Interviewer: The target is an NYN domain-containing protein from Asticcacaulis: MTIKLALLVDGDNIGHQLIAPLWKQVVTLGMPNVQRVYRDWSRGPDWKDVLLKYALQPMHQFNYAPGKNATDIAMVIDALDLAQTGLYDGFCLASSDSDFTPLAIRLRQRGLKVYGFGETKTPATFQQACDRFIILPSAPKSKAA

The starting design is an 87-residue minibinder: QIDAEWFRLVLRGMIAQVRAIIRRAERSGGDPRIIKSAKARLDQAEASFNDFVKKNPGSIDEKEAQKRMKELAKKAEEIIKEVRKLQ

The predicted pose of the binder on its target:
């Protein structure tokens, strides 16, 4: 019985250098049948290698409303849409931001497993909302070496 | 210079994202005239993108790539707003 997962990455918060250790942890939990990274893709060519290597789908942050921060909204809407399909046993949410705490709670209320991933600075409220929270190692400081 | 493969990955992703949104609106009983118009506008944007990529197979000037990414994103936002009636 394969555990089917949706992997959703807050790409404005999680750097591309954390994708390799993130992926290593995710595949120990199940099979990521959907893997998406949310950010403004007019920026960030340094993500190319990880997007291709892990077949990550770049999810662009469109401006749905004037003056609103669209990043969290796009990922939350997409997560709830995916949850409604009934195709996934759980969600991997990668962000060090507590703004996804309500999403984690909502998904768990639907009977879905929620695996959170972020850096040590991640607020306890988000960590405690997840079934498990996994700390990602610190990213390397430079790629130029 | 921007790698053409990176450019294709990002823009193809945007197009796929909008097409999924249109399909959801259609399944939810969205206005057929709006859905048809949205599909046609997205198809036209996709054709323009495919033509540009075909003419630029290796690398793309960074300013030109960013300009085209922003233009597609703006067109996509207009389509999404119309389809969702979120105005």
């Amino acid at each position: 019985m394969t555990i089917k997962l949706a992997l959703l990455v807050d790409g404005d918060n999680i750097g591309h250098q954390l994708i390799a250790p993130l992926w290593k942890q995710v595949v120990t939990l199940g099979m990521p049948n959907v893997q998406r990274v949310y950010r403004d893709w007019s920026r960030g060519p340094d993500w190319k290698d990880v997007l291709l290597k892990y077949a990550l789908q770049p999810m662009h942050q469109f401006n749905y409303a004037p003056g609103k921060n669209a990043t969290d909204i796009a990922m939350v809407i997409d997560a709830l849409d995916l949850a409604q399909t009934g195709l996934y046993d759980g969600f991997c949410l990668a962000s060090s931001d507590s703004d996804f705490t309500p999403l984690a709670i909502r998904l768990r209320q639907r009977g879905l497993k929620v695996y959170g991933f972020g850096e040590t600075k991640t607020p306890a409220t988000f960590q405690q909302a997840c079934d498990r929270f996994i700390i990602l190692p610190s990213a390397p400081k430079s790629k130029a070496a | 210079q921007i790698d053409a493969e990176w450019f294709r990955l990002v823009l193809r992703g945007m197009i796929a994202q909008v097409r999924a949104i249109i399909r959801r609106a259609e399944r939810s009983g969205g206005d057929p005239r709006i859905i048809k118009s949205a599909k046609a506008r997205l198809d036209q944007a996709e054709a323009s993108f495919n033509d540009f990529v075909k003419k630029n197979p290796g690398s793309i000037d960074e300013k030109e790539a960013q300009k085209r990414m922003k233009e597609l994103a703006k067109k996509a936002e207009e389509i999404i707003k119309e389809v969702r009636k979120l105005q």

Where do they meet?

Designer: The binder's first and third helices cover the target's W41 to P45 loop, helical residues K48, L51 and L52, and the stretch from P58 to Y64. All structures and binding effects here are predictions and may be mistaken.

Interviewer: Take L9->F. In helix 1, the binder's L9 rests against target L51, L52 and P58.

Designer: Predicted binding is weaker. F9 loses L52, and binder D3 and E5 lose contacts nearby. The ring may be too bulky for this hydrophobic patch.

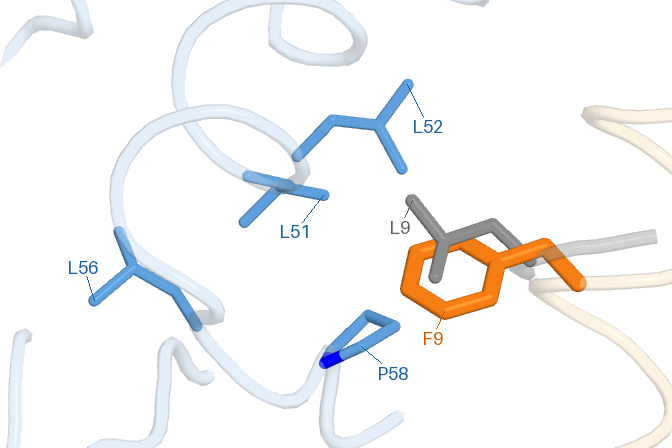
L9->F beside target L51, L52 and P58, with the old side chain gray, the new one orange and target residues blue. Each close-up shows one of several predicted models, with close polar atoms joined by dashes; only those that persist from model to model count as bonds in the text.

Interviewer: What about L9->I with Q66->E? Q66, in helix 3, only grazes target S42.

Designer: Predicted affinity rises, so this becomes the parent sequence, the basis for further changes. I9 keeps all three partners, while E66 has no lasting contact. Isoleucine may fit better, but neither change can take sole credit.

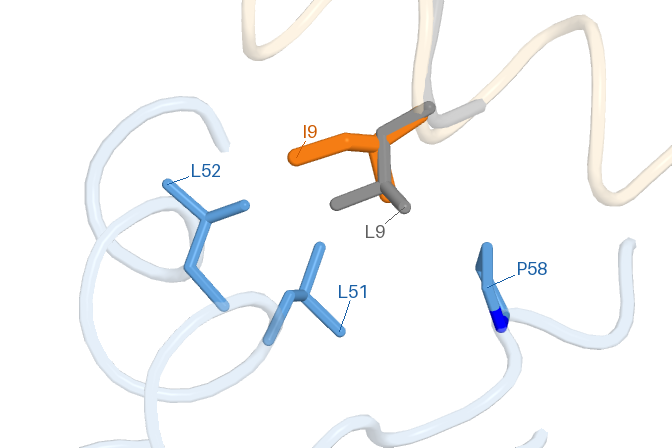
L9->I with target L51, L52 and P58.

Interviewer: And V53->L, in helix 2, off the interface?

Designer: Predicted binding is essentially unchanged. Leucine doesn't engage the target either, and valine stays.

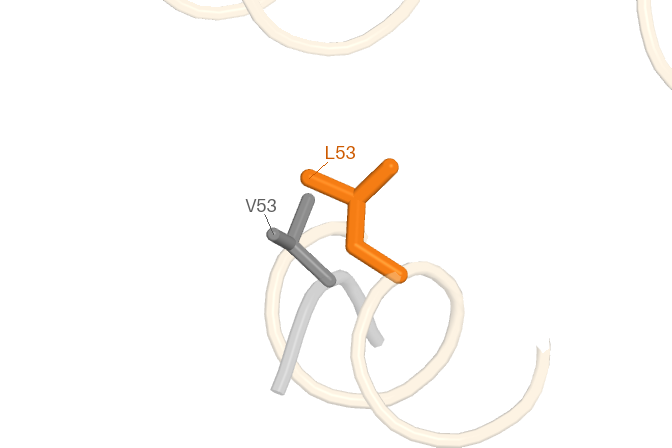
V53->L, with no target residue close enough to show.

Interviewer: Consider D3->W with V10->I. D3, in the opening loop, forms a salt bridge with target K48, and V10 touches target W41.

Designer: That is a poorer predicted binder. W3 meets target P45 and I10 adds P58, but the salt bridge goes, as does binder W6's hydrogen bond to the target's G44 backbone. Those polar losses may outweigh the added packing.

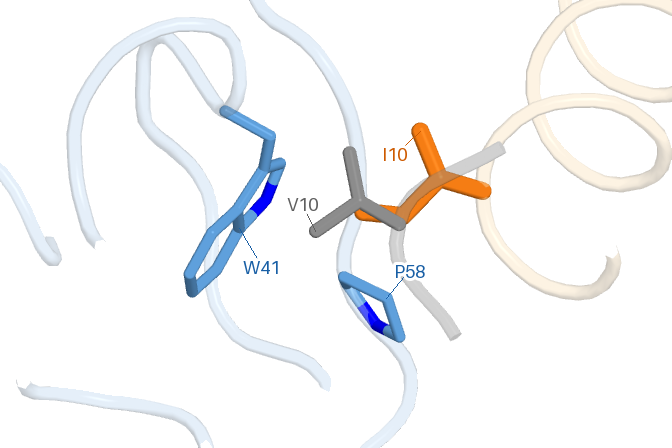
V10->I with target W41 and P58.

Interviewer: How about A16->D with E77->D? A16 has no regular partner. E77, in helix 3, lies against target F62 and N63 and hydrogen-bonds to the N63 backbone.

Designer: The pair is computed to be unfavorable. D16 makes no contact, and D77 keeps both neighbors but loses the hydrogen bond. Aspartate may be too short, and it also suits helices poorly.

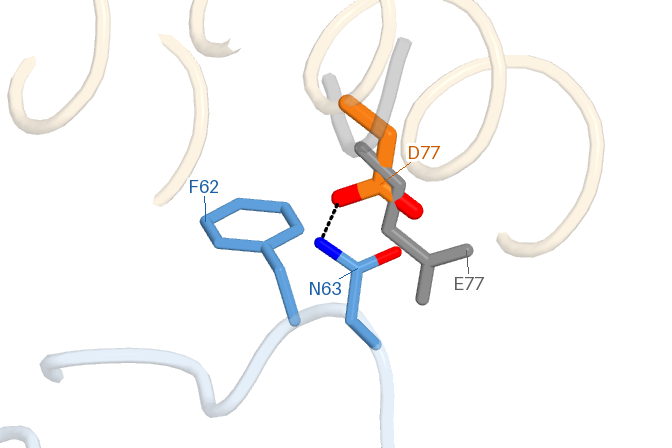
E77->D with target F62 and N63.

Interviewer: R24, in helix 1, forms a salt bridge with target D81. What does R24->P do?

Designer: Predicted affinity holds about level, although the bridge disappears. That pairing seems to contribute little. The parent sequence keeps arginine.

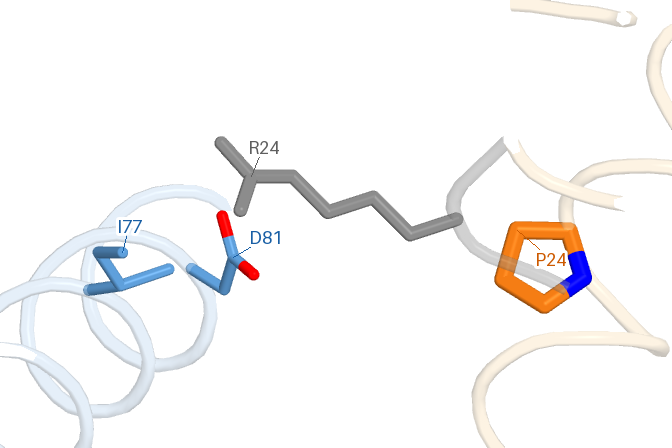
R24->P with target I77 and D81.

Interviewer: Suppose E77->D comes with A73->S, where alanine skims target H60 and F62.

Designer: The mutant is inferior by the score. S73 remains marginal. This time D77 keeps the hydrogen bond but loses F62, suggesting the shorter side chain struggles to do both jobs.

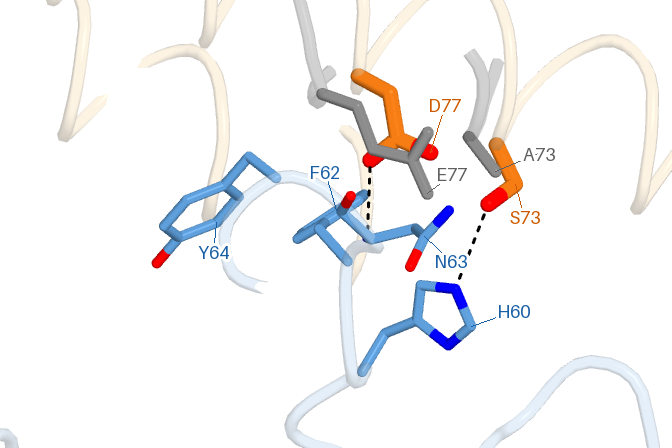
E77->D and A73->S with target H60, F62, N63 and Y64.

Interviewer: Next, S37->N with M69->L. S37, in helix 2, is clear of the target, while M69, in helix 3, touches target S42.

Designer: Predicted binding is stronger, and both changes carry forward. N37 stays clear and L69 keeps S42. Binder E66 gains a salt bridge to target R43, K70 reaches S42, and A73 settles against H60. Helix 3 may sit more snugly, through either change or both.

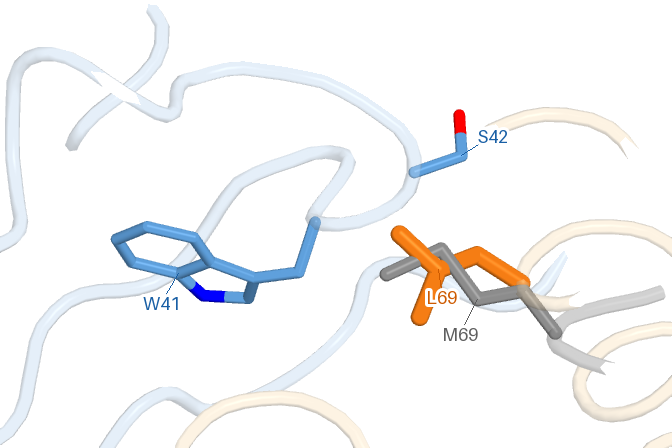
M69->L with target W41 and S42.

Interviewer: Then E66->K with I80->S? E66 has that bridge, and I80 lies against target F62 and Y64.

Designer: Predicted affinity falls sharply. K66 merely brushes S42, S80 hardly reaches Y64, and binder E77 loses F62. Lysine puts positive charge near the target's R43, while serine strips hydrophobic cover from two rings. Both plausibly cost something.

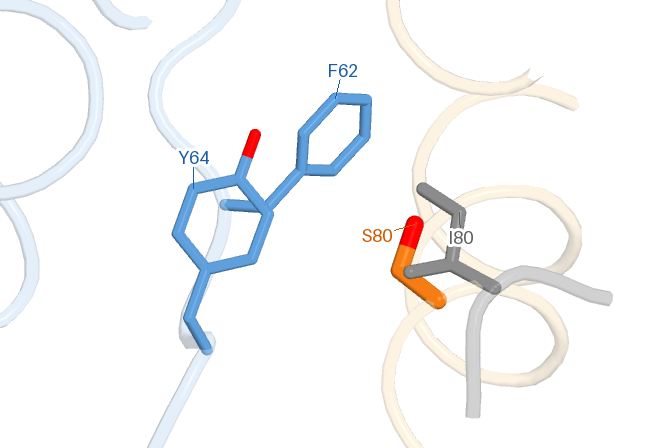
I80->S with target F62 and Y64.

Interviewer: What of E5->P with V18->T, both in helix 1? E5 touches target L52, and V18 grazes F62.

Designer: The predicted binding is weaker. P5 and T18 make only faint contact, and binder D3 loses its bridge to K48. Proline may reposition the start of the helix.

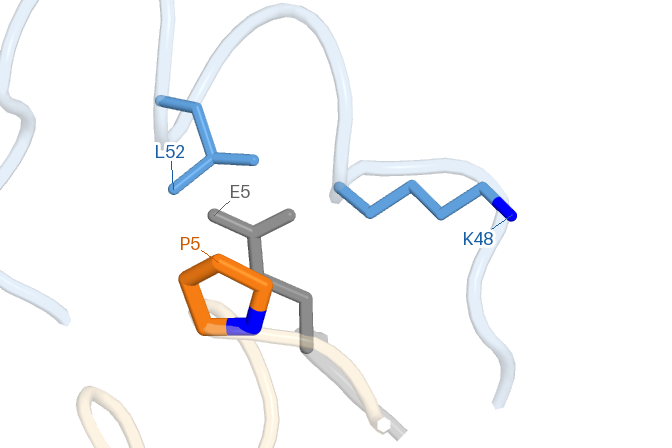
E5->P with target K48 and L52.

Interviewer: Take M14->F with Q17->R. M14 lies against target W41 and H60. Q17 touches M59 and F62 and hydrogen-bonds to the H60 backbone.

Designer: That is a far poorer predicted binder. Its placement is too uncertain to read contacts from. Two larger side chains may crowd the center of the site, but that is conjecture.

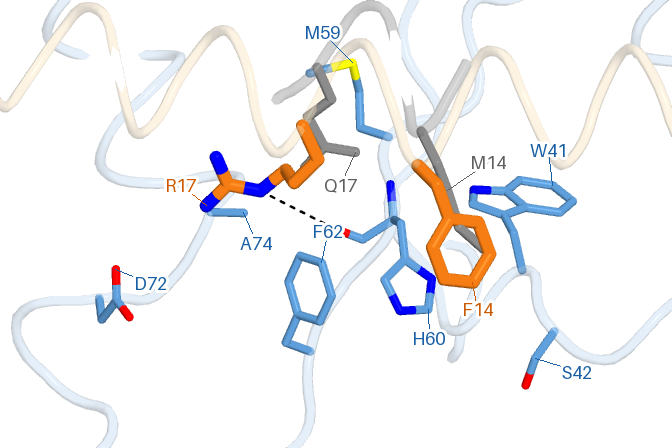
M14->F and Q17->R with target W41, M59, H60 and F62.

Interviewer: And E5->D with A73->N, where the old residues touch target L52 and H60, respectively?

Designer: It is computed to be unfavorable. N73 hydrogen-bonds to H60, but D5 leaves L52, and binder E66 and K70 lose their holds on R43 and S42. One new bond apparently doesn't repay those losses.

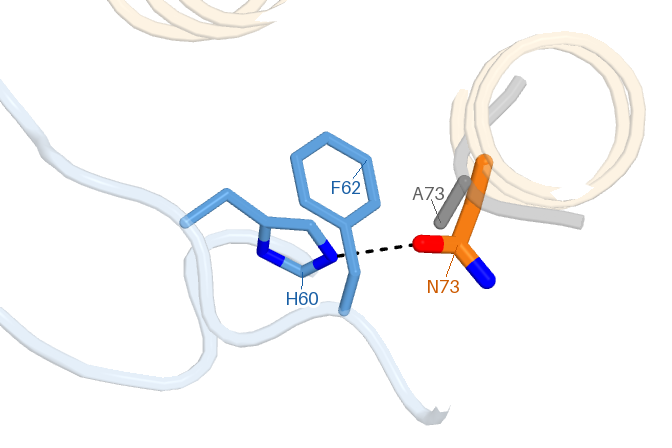
A73->N with target H60 and F62.

Interviewer: What about D3->E with E5->F, at the contacts with target K48 and L52?

Designer: Predicted affinity drops. F5 keeps L52, but E3 loses the salt bridge despite having the same charge, and binder W6 loses its hydrogen bond. Geometry seems to matter as well as charge.

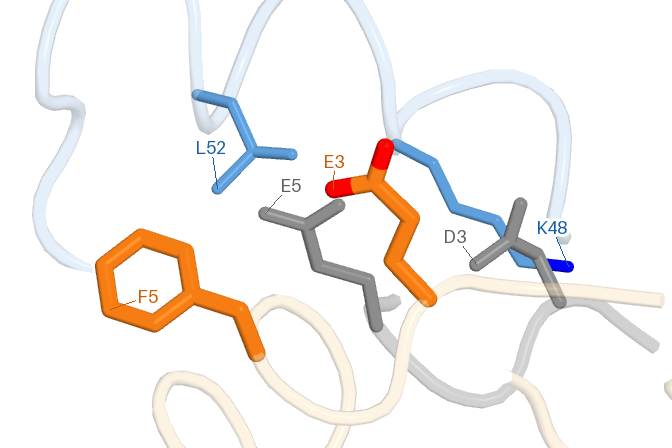
D3->E and E5->F with target K48 and L52.

Interviewer: G13, in helix 1, just grazes target P58. How does G13->A fare?

Designer: It is superior by the score and joins the parent sequence. A13 nestles against P58, binder V18 gains target F62, and E66 now rests against R43. The methyl probably fills a small gap, and alanine also favors helices more than glycine does.

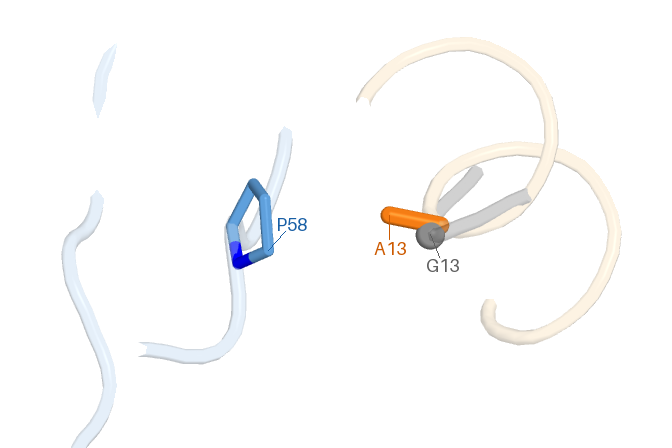
G13->A with target P58.

Interviewer: Now E5->L with A76->G. E5 touches target L52, and A76, in helix 3, touches F62.

Designer: Binding is predicted to be weaker. L5 keeps L52, but G76 nearly loses F62. Removing the methyl may loosen both packing and helix, though the leucine could contribute.

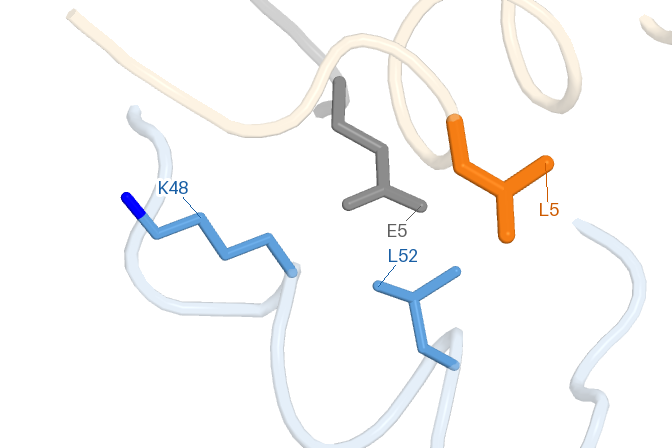
E5->L with target K48 and L52.

Interviewer: And W6->I with K70->L? W6 spans target R43, G44, P45 and K48, with its hydrogen bond to G44. K70 touches S42, near the like-charged R43.

Designer: Predicted affinity falls a long way. I6 touches only K48 and L52, L70 scarcely meets S42, and binder D3's bridge goes. Isoleucine lacks tryptophan's broad ring and hydrogen-bond donor, which probably outweighs any relief of repulsion.

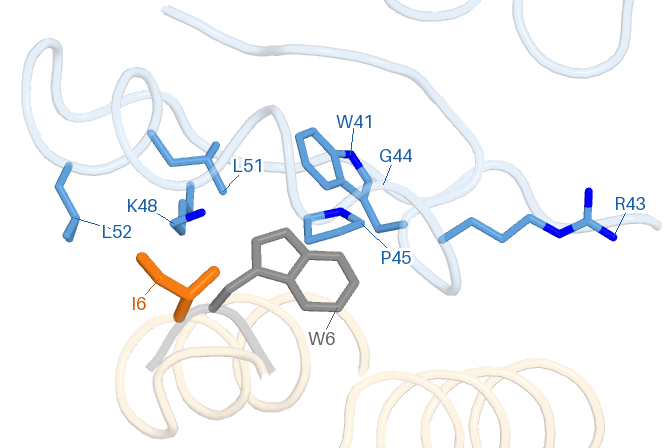
W6->I with target R43, G44, P45, K48 and L52.

Interviewer: What about E77->N alone, where glutamate contacts target F62 and N63?

Designer: It is a poorer predicted binder. N77 keeps F62 but loses N63 and the hydrogen bond. Together with the aspartate mutants, this suggests the position needs glutamate's reach.

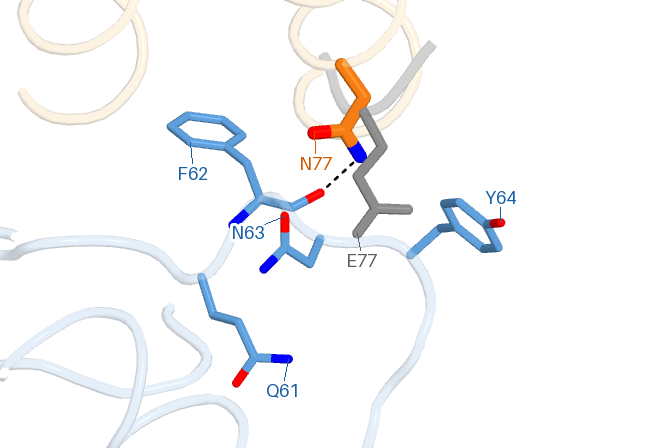
E77->N with target F62, N63 and Y64.

Interviewer: Which design comes out best overall?

Designer: The one carrying L9->I, G13->A, S37->N, Q66->E and M69->L. Its predicted binding is far stronger than the starting design's, and its interface is confidently modelled: QIDAEWFRIVLRAMIAQVRAIIRRAERSGGDPRIIKNAKARLDQAEASFNDFVKKNPGSIDEKEAEKRLKELAKKAEEIIKEVRKLQ

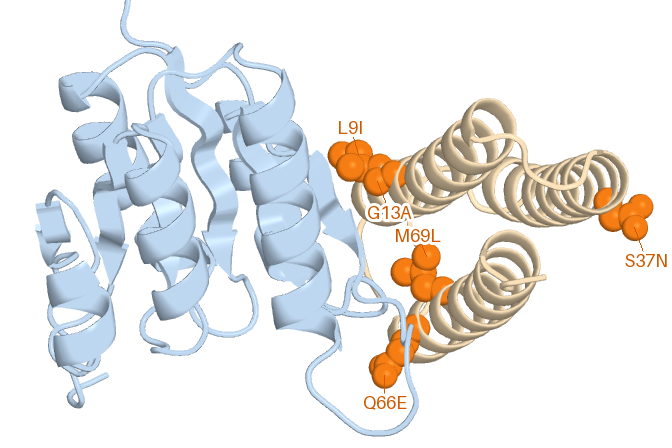
The final complex, with the target pale blue, the binder pale orange and the changed side chains as orange spheres.

Interviewer: So what does this target want from a binder?

Designer: The predictions favor close-fitting side chains on helices 1 and 3. That means an aliphatic residue at binder position 9, alanine at 13 against target P58, and hydrophobic cover from A76 and I80 around target F62. They favor keeping W6 along the target's R43 to P45 loop, M14 by W41 and H60, and L69 by S42. Polar anchors are binder D3 facing K48, E66 near R43, and Q17 and E77 bonding to the backbone at H60 and N63. Binder R24 appears dispensable.

They disfavor a ring at binder position 9 and shorter side chains at 77. Extra bulk at 14 and 17, smaller residues at 6, 76 or 80, lysine at 66 and replacing E5 also look risky, though those changes appear only in pairs.